Engineer: The target is an Rha family transcriptional regulator from Aquitalea sp. USM4, possibly just one domain of it: MEPIDKAISLAGNPTRLAKLVGLSQPTVRAWKLREKRIEADNVLKVSAALGYQVTPHELRPDIYPFETDAIPHEFREVLKEGK

The starting binder is a nanobody, numbered sequentially along its chain: QVQLVESGGGSVQAGGSLRLSCAASGNTSSIYTMGWFRQAPGKEREGVAALETLRGTTYYADSVKGRFTVSLDNAKNTVYLQMNSLKPEDTALYYCAAVNSILGNRALPERLYKYWGQGTQVTVSA

Structure prediction before any mutation:
Amino acid sequence: MEPIDKAISLAGNPTRLAKLVGLSQPTVRAWKLREKRIEADNVLKVSAALGYQVTPHELRPDIYPFETDAIPHEFREVLKEGK
Amino acid sequence: QVQLVESGGGSVQAGGSLRLSCAASGNTSSIYTMGWFRQAPGKEREGVAALETLRGTTYYADSVKGRFTVSLDNAKNTVYLQMNSLKPEDTALYYCAAVNSILGNRALPERLYKYWGQGTQVTVSA
Repeated sequence: MEPIDKAISLAGNPTRLAKLVGLSQPTVRAWKLREKRIEADNVLKVSAALGYQVTPHELRPDIYPFETDAIPHEFREVLKEGK
Repeated sequence: QVQLVESGGGSVQAGGSLRLSCAASGNTSSIYTMGWFRQAPGKEREGVAALETLRGTTYYADSVKGRFTVSLDNAKNTVYLQMNSLKPEDTALYYCAAVNSILGNRALPERLYKYWGQGTQVTVSA
């Protein structure tokens, strides 16, 4: 499953993901349809709202090259245990 | 910031019921998980029940499944814990907690919760 599809699924649908991060549904739909890549500004918002179940690295590895980039310490421990 | 205020605690005989309330106020629009925790004297605080505010998904500790129900009133920003078939071992200080993330199956451990209420006492006599 592609990271953006996982993010949408965790939120429930594109409309709910948009609500979680304060964006329009068309913006998220454009990500789902691969019409646009998720913007750098929005990677951190999406990842944080989902408790880093989709990481900044997964969403934009070109910006966040390491698996734990931009993940707070407390979430790193939980993600390690959840594997 | 977010404030959480618990109410509804009290004393009840075993087999009885209580309903706890947790009213959230302040910057609540980004609260995505709310949970109930309890701490008995001399024990570590433990997760009891949790709810995701957008999807309505609920999580329960094994010790309370079938007896406790967590629910949300979106209009009032209030989460409830309906506690039925109470046992003396349910005696504890009950806390409400909240966080700005969906936690999934990590909703019962307390480590990720950011905002905490002051607690409300529940006492179940034999």

How does it sit?

Analyst: The structures and outcomes here are computed, not measured. The binder's CDR1 and CDR2 meet the target around L10, A11 and L20, while CDR3 lies against A48 to Q53 and the helix bearing E74, F75 and V78.

Engineer: Binder I102 in CDR3 touches target L20 and L50, and its backbone hydrogen-bonds to A49 and Q53. What's the verdict on I102->W?

Analyst: Very unfavourable, with much weaker predicted binding. The mutant has no reliable placement on the target, perhaps because tryptophan is too bulky here.

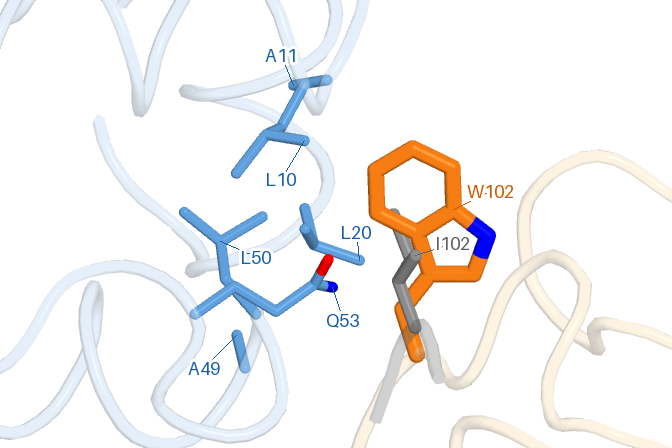
I102->W near target L20, A49 and L50, with the old side chain gray, the new one orange and target residues blue. In every panel, a dashed line is a polar contact in that particular model; the text goes by what most predictions agree on, which may be fewer bonds.

Engineer: Binder R55 in CDR2 touches target L10 and A11 and hydrogen-bonds to L10's backbone. Would I regret ordering R55->Y with I102->R?

Analyst: Probably; predicted binding gets far worse. No dependable pose emerges. A charge between the target's leucines may be costly, but the mutations can't be separated.

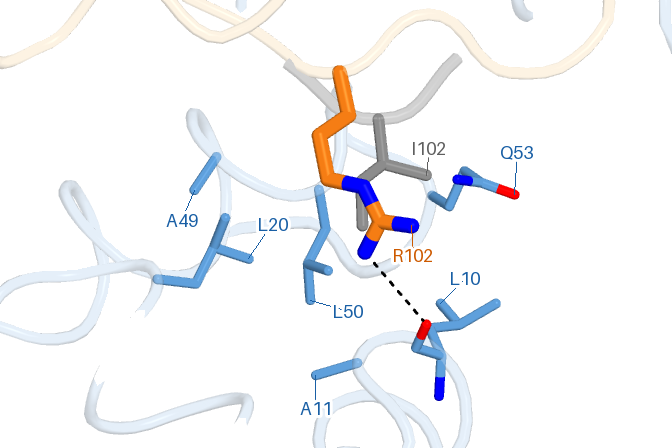
I102->R near target L20, A49 and L50.

Engineer: In CDR3, R106 rests on target V78, and L112 on E74, F75 and V78. State how R106->I with L112->Y alters the interaction.

Analyst: The predicted interaction is greatly diminished. The pose is too uncertain to show which mutation disturbs this helix-facing patch.

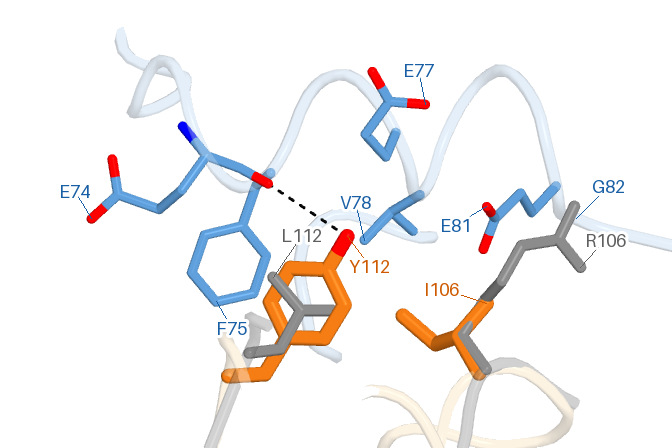
R106->I and L112->Y near target E74, F75 and V78.

Engineer: Y32 in CDR1 touches target L20 and hydrogen-bonds to its backbone, while R111 in CDR3 grazes E77. Your verdict on Y32->G with R111->L?

Analyst: Neutral; predicted binding is about unchanged. G32 only brushes L20, L111 meets E74, and binder L54 reaches R16. Gains may offset losses, so the parent sequence stays.

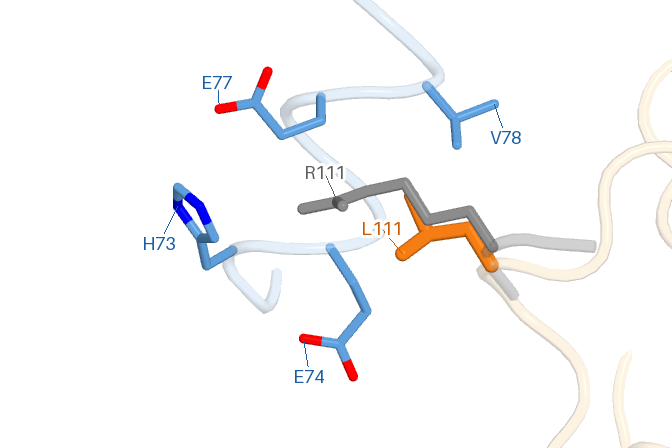
R111->L near target E74 and E77.

Engineer: Back on the target's V78 helix, is R106->F with L112->G something I'd regret?

Analyst: Probably; binding is predicted to be much worse. There is no trustworthy pose. Glycine removes a hydrophobic side chain and may loosen the loop, but neither mutation is isolated.

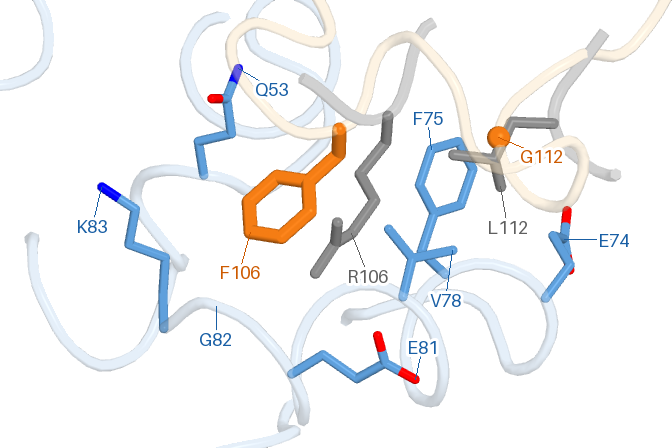
R106->F and L112->G near target F75 and V78.

Engineer: How does R55->N alone, at the residue touching target L10 and A11, alter the interaction?

Analyst: The modelled interaction is essentially unaltered. N55 lies against target R16 instead, suggesting that the hydrogen bond to L10 is dispensable. We keep the starting design.

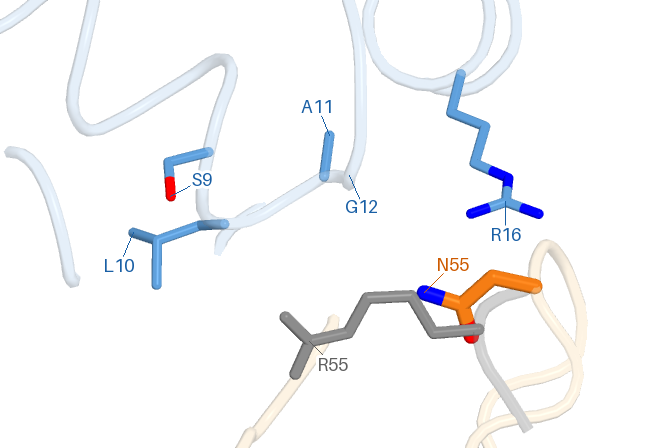
R55->N near target L10, A11 and R16.

Engineer: What's the verdict on R55->F together with P109->R, where the CDR3 proline has no steady target contact?

Analyst: Favourable: predicted binding improves. F55 rests on target R16, R109 forms a salt bridge with E81, and binder L103 reaches F75. Aromatic rings suit arginine's flat end, and opposite charges attract, so either mutation could help. Both enter the parent sequence.

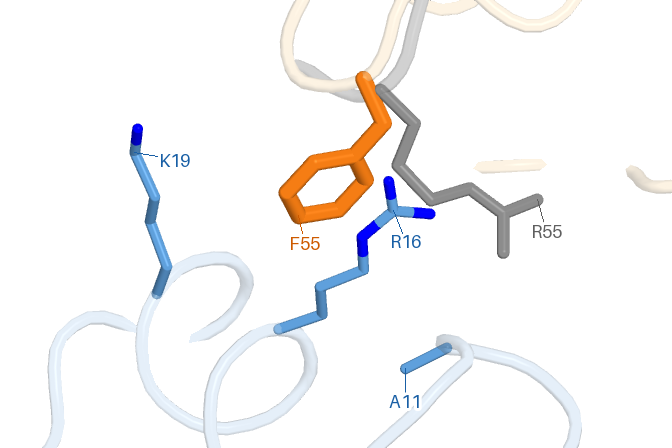
R55->F near target A11, R16 and K19, with the old binder laid onto the new pose.

Engineer: In this parent sequence, I102 touches target L50 and bonds to A49 backbone to backbone. Would I regret I102->W here?

Analyst: Probably; predicted binding gets far worse. W102 keeps those contacts and adds A11 and L20, while binder Y32 gains A49 and F55 gains K19. The extra contacts don't explain the drop, though the large ring may fit poorly.

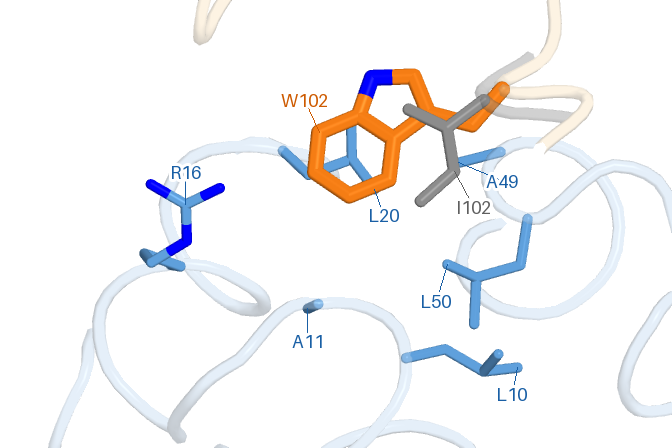
I102->W near target A11, L20, A49 and L50.

Engineer: R106 now touches target V78 and hydrogen-bonds to G51's backbone. State how R106->Y alters the interaction.

Analyst: The predicted interaction is enhanced. Y106 spreads over target Q53, V78 and L79, although binder L103 leaves F75. The ring probably covers this largely hydrophobic surface better. The earlier phenylalanine came with L112->G, so it says little against aromatics. Y106 joins the parent sequence.

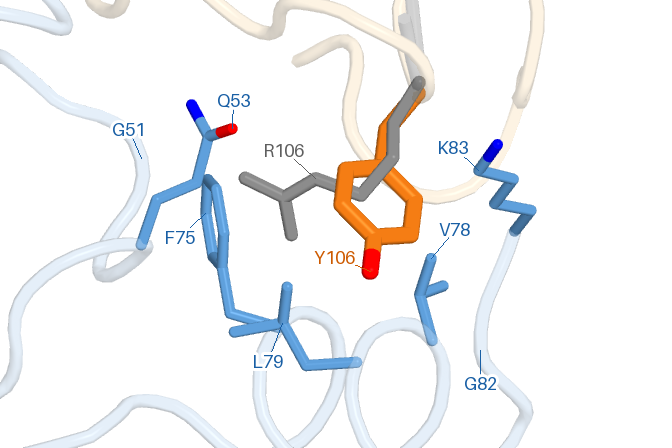
R106->Y near target Q53, V78 and L79.

Engineer: F55 lies on target R16 and L20, and L112 on F75 and V78. Your verdict on F55->P with L112->P?

Analyst: Very unfavourable, with far weaker computed binding. P55 scarcely reaches R16. P112 keeps leucine's partners and L103 regains F75, but binder R111 loses a salt bridge to E81. Either proline might distort its loop.

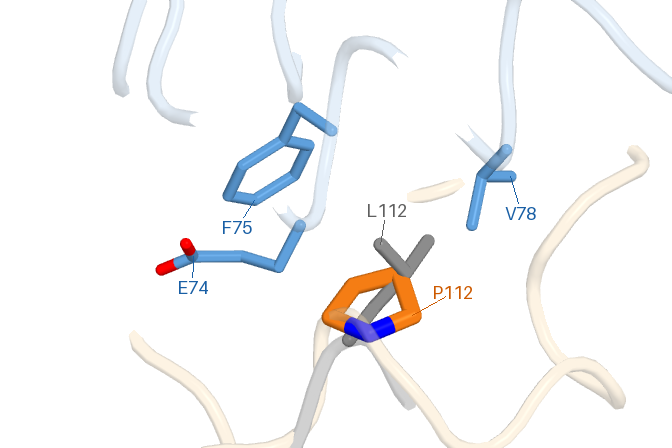
L112->P near target E74, F75 and V78.

Engineer: G104 in CDR3 just brushes target Q53. Is G104->Q something I'd regret ordering?

Analyst: Not really; predicted binding is about the same. Q104 hydrogen-bonds to target L10's backbone, which may only repay the cost of ordering a flexible side chain. It isn't carried forward.

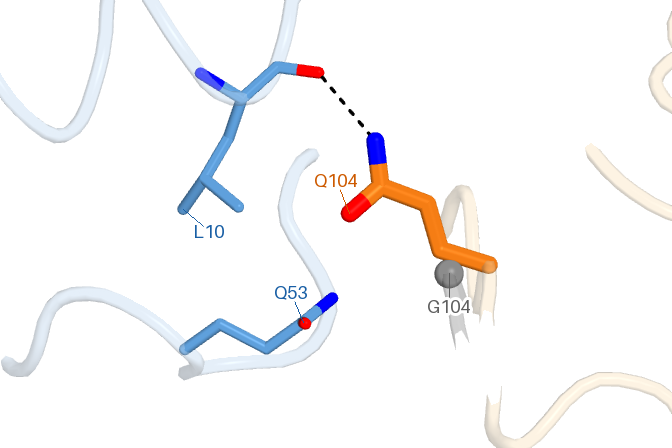
G104->Q near target L10 and Q53.

Engineer: How does F55->D, replacing the ring on target R16 and L20, alter the interaction?

Analyst: The predicted interaction is diminished. D55 touches R16 and forms a salt bridge with it, but loses L20, and binder R111 loses its bridge to E81. The new charge pair apparently can't make up for that.

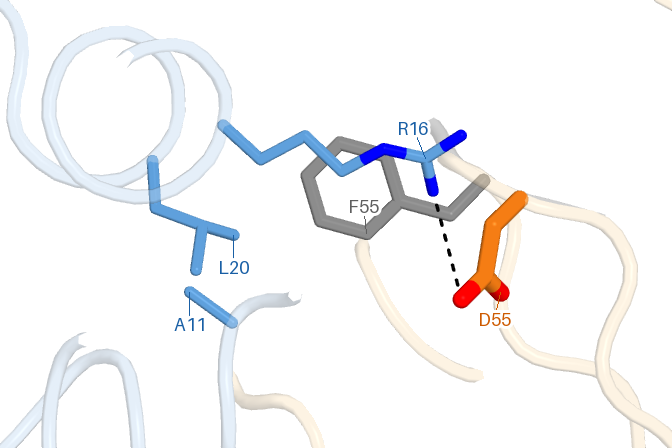
F55->D near target R16 and L20.

Engineer: And the verdict on F55->L at that same spot?

Analyst: Strongly unfavourable, with much weaker predicted binding. L55 touches only target R16. Binder Y106 leaves Q53 and L112 gains E74. Hydrophobicity alone seems insufficient, though the contacts don't explain why leucine fares worse than aspartate.

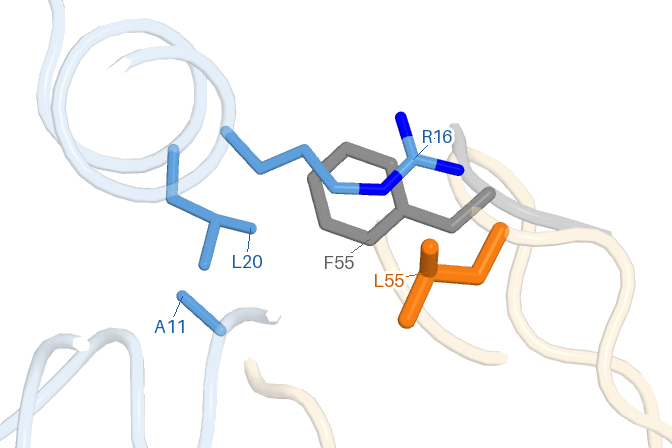
F55->L near target R16 and L20.

Engineer: Y32 still touches target L20 and bonds to its backbone, and G104 grazes Q53. Would I regret Y32->L with G104->S?

Analyst: No, predicted binding improves. L32 sits against target L20 and A49, and S104 hydrogen-bonds to Q53. Binder F55 also reaches K19, and L103 returns to F75. Nonpolar packing and a short polar link could both contribute, and both mutations enter the parent sequence.

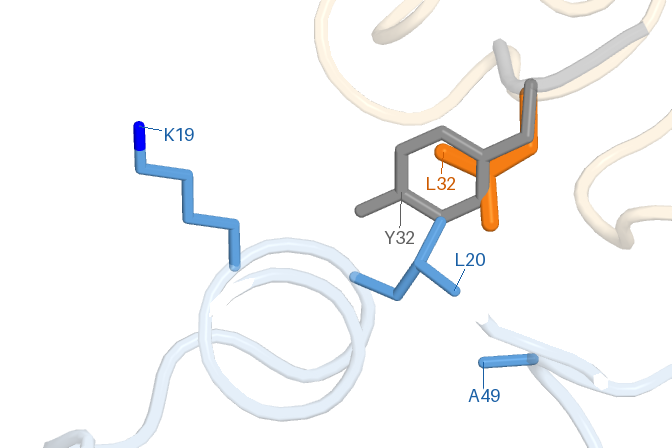
Y32->L near target K19, L20 and A49.

Engineer: I102 now touches target L20 and L50, with backbone bonds to A49, G51 and Q53. R109 touches V78 and pairs with E81. State the effect of I102->E with R109->V.

Analyst: The computed interaction is greatly diminished. E102 retains only L20 and A49, and V109 only V78. Binder S104 loses Q53 and R111 loses E77, while L112 gains E74. Putting a charge among leucines and removing a salt bridge could each hurt.

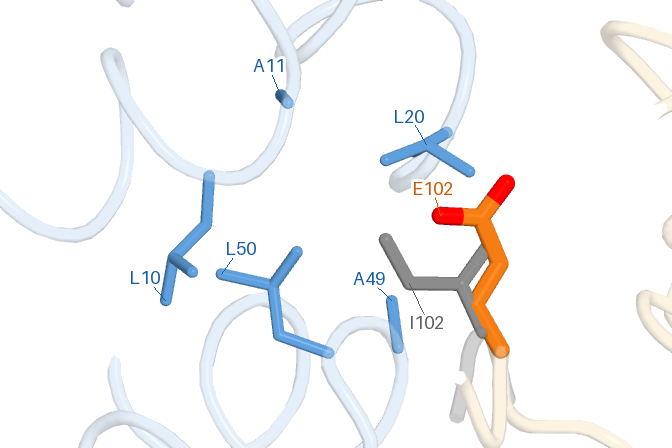
I102->E near target L20, A49 and L50.

Engineer: S104 hydrogen-bonds to target Q53. What's the verdict on S104->T?

Analyst: Neutral; predicted binding hardly changes. T104 keeps the bond, though binder I102 loses its link to G51 and L103 leaves F75. Either small hydroxyl side chain seems to serve, and serine stays.

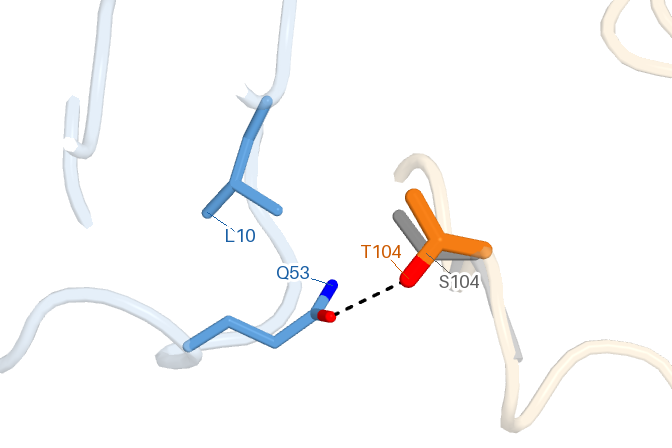
S104->T near target L10 and Q53.

Engineer: Would I regret I102->L, at the residue against target L20 and L50?

Analyst: Probably; predicted binding gets worse. L102 keeps L20, A49 and G51 but loses L50 and Q53. Binder F55 leaves K19, while S101 gains F75 and L112 gains E74. The two side chains are the same size, so isoleucine's branching near the backbone likely matters.

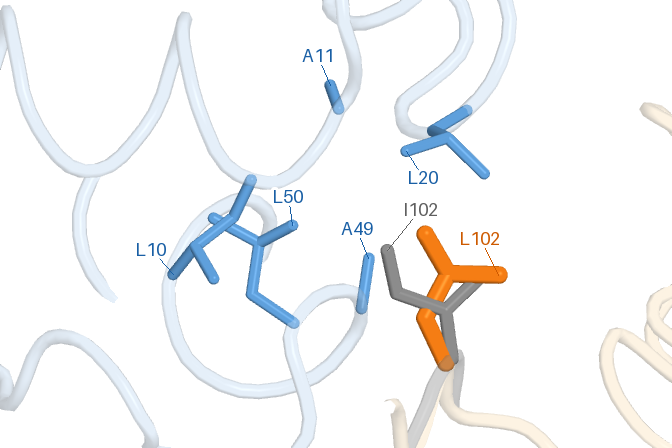
I102->L near target L20, A49 and L50.

Engineer: L112 rests on target F75 and V78. How does L112->M alter the interaction?

Analyst: The predicted interaction is diminished. M112 keeps both partners, but binder I102 loses G51, L103 loses F75, and R111 loses its bridge to E81. Flexible methionine may brace CDR3 less well.

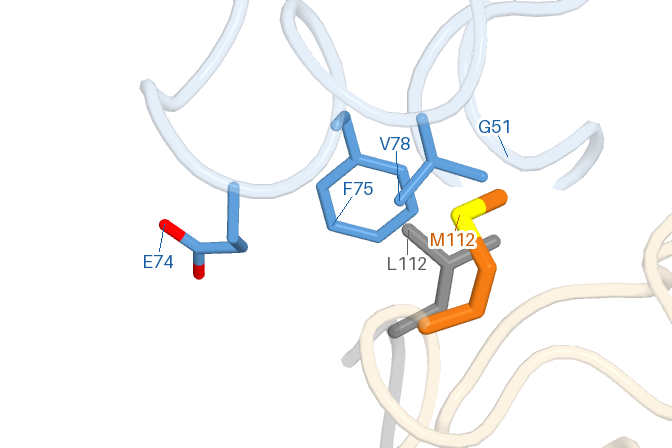
L112->M near target F75 and V78.

Engineer: Which design is best overall?

Analyst: The parent sequence carrying Y32->L, R55->F, G104->S, R106->Y and P109->R. It has a confidently modelled interface and is predicted to bind far better than the start: QVQLVESGGGSVQAGGSLRLSCAASGNTSSILTMGWFRQAPGKEREGVAALETLFGTTYYADSVKGRFTVSLDNAKNTVYLQMNSLKPEDTALYYCAAVNSILSNYALRERLYKYWGQGTQVTVSA

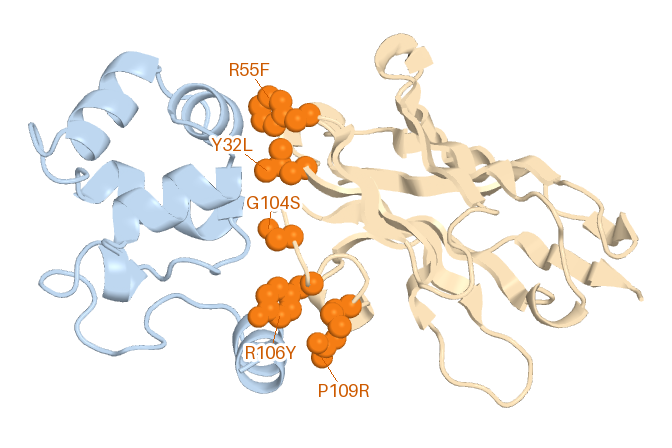
The whole final complex, with the target pale blue, the binder pale orange, and side chains that differ from the start as orange spheres.

Engineer: So what does this target want from a binder?

Analyst: The predictions favor a hydrophobic centre with polar links around it. Isoleucine at binder position 102 fits against target L20 and L50, while the loop's backbone bonds to A49, G51 and Q53, and S101 bonds to A48's backbone. Nearby, L32 and L54 cover L20, and phenylalanine at 55 spans R16, K19 and L20.

On the other side, they favor tyrosine at 106 over target Q53, V78 and L79, leucine at 112 against F75 and V78, and serine or threonine at 104 for Q53. Binder R109 and R111 complement the acidic edge at E74 and E81, although arginine's benefit is never isolated at either position.

They argue against tryptophan or even leucine at 102, leucine or aspartate in place of F55, and methionine at 112. Charges at 102, prolines at 55 and 112, and glycine or tyrosine at 112 also look risky, though those appear only in paired mutations.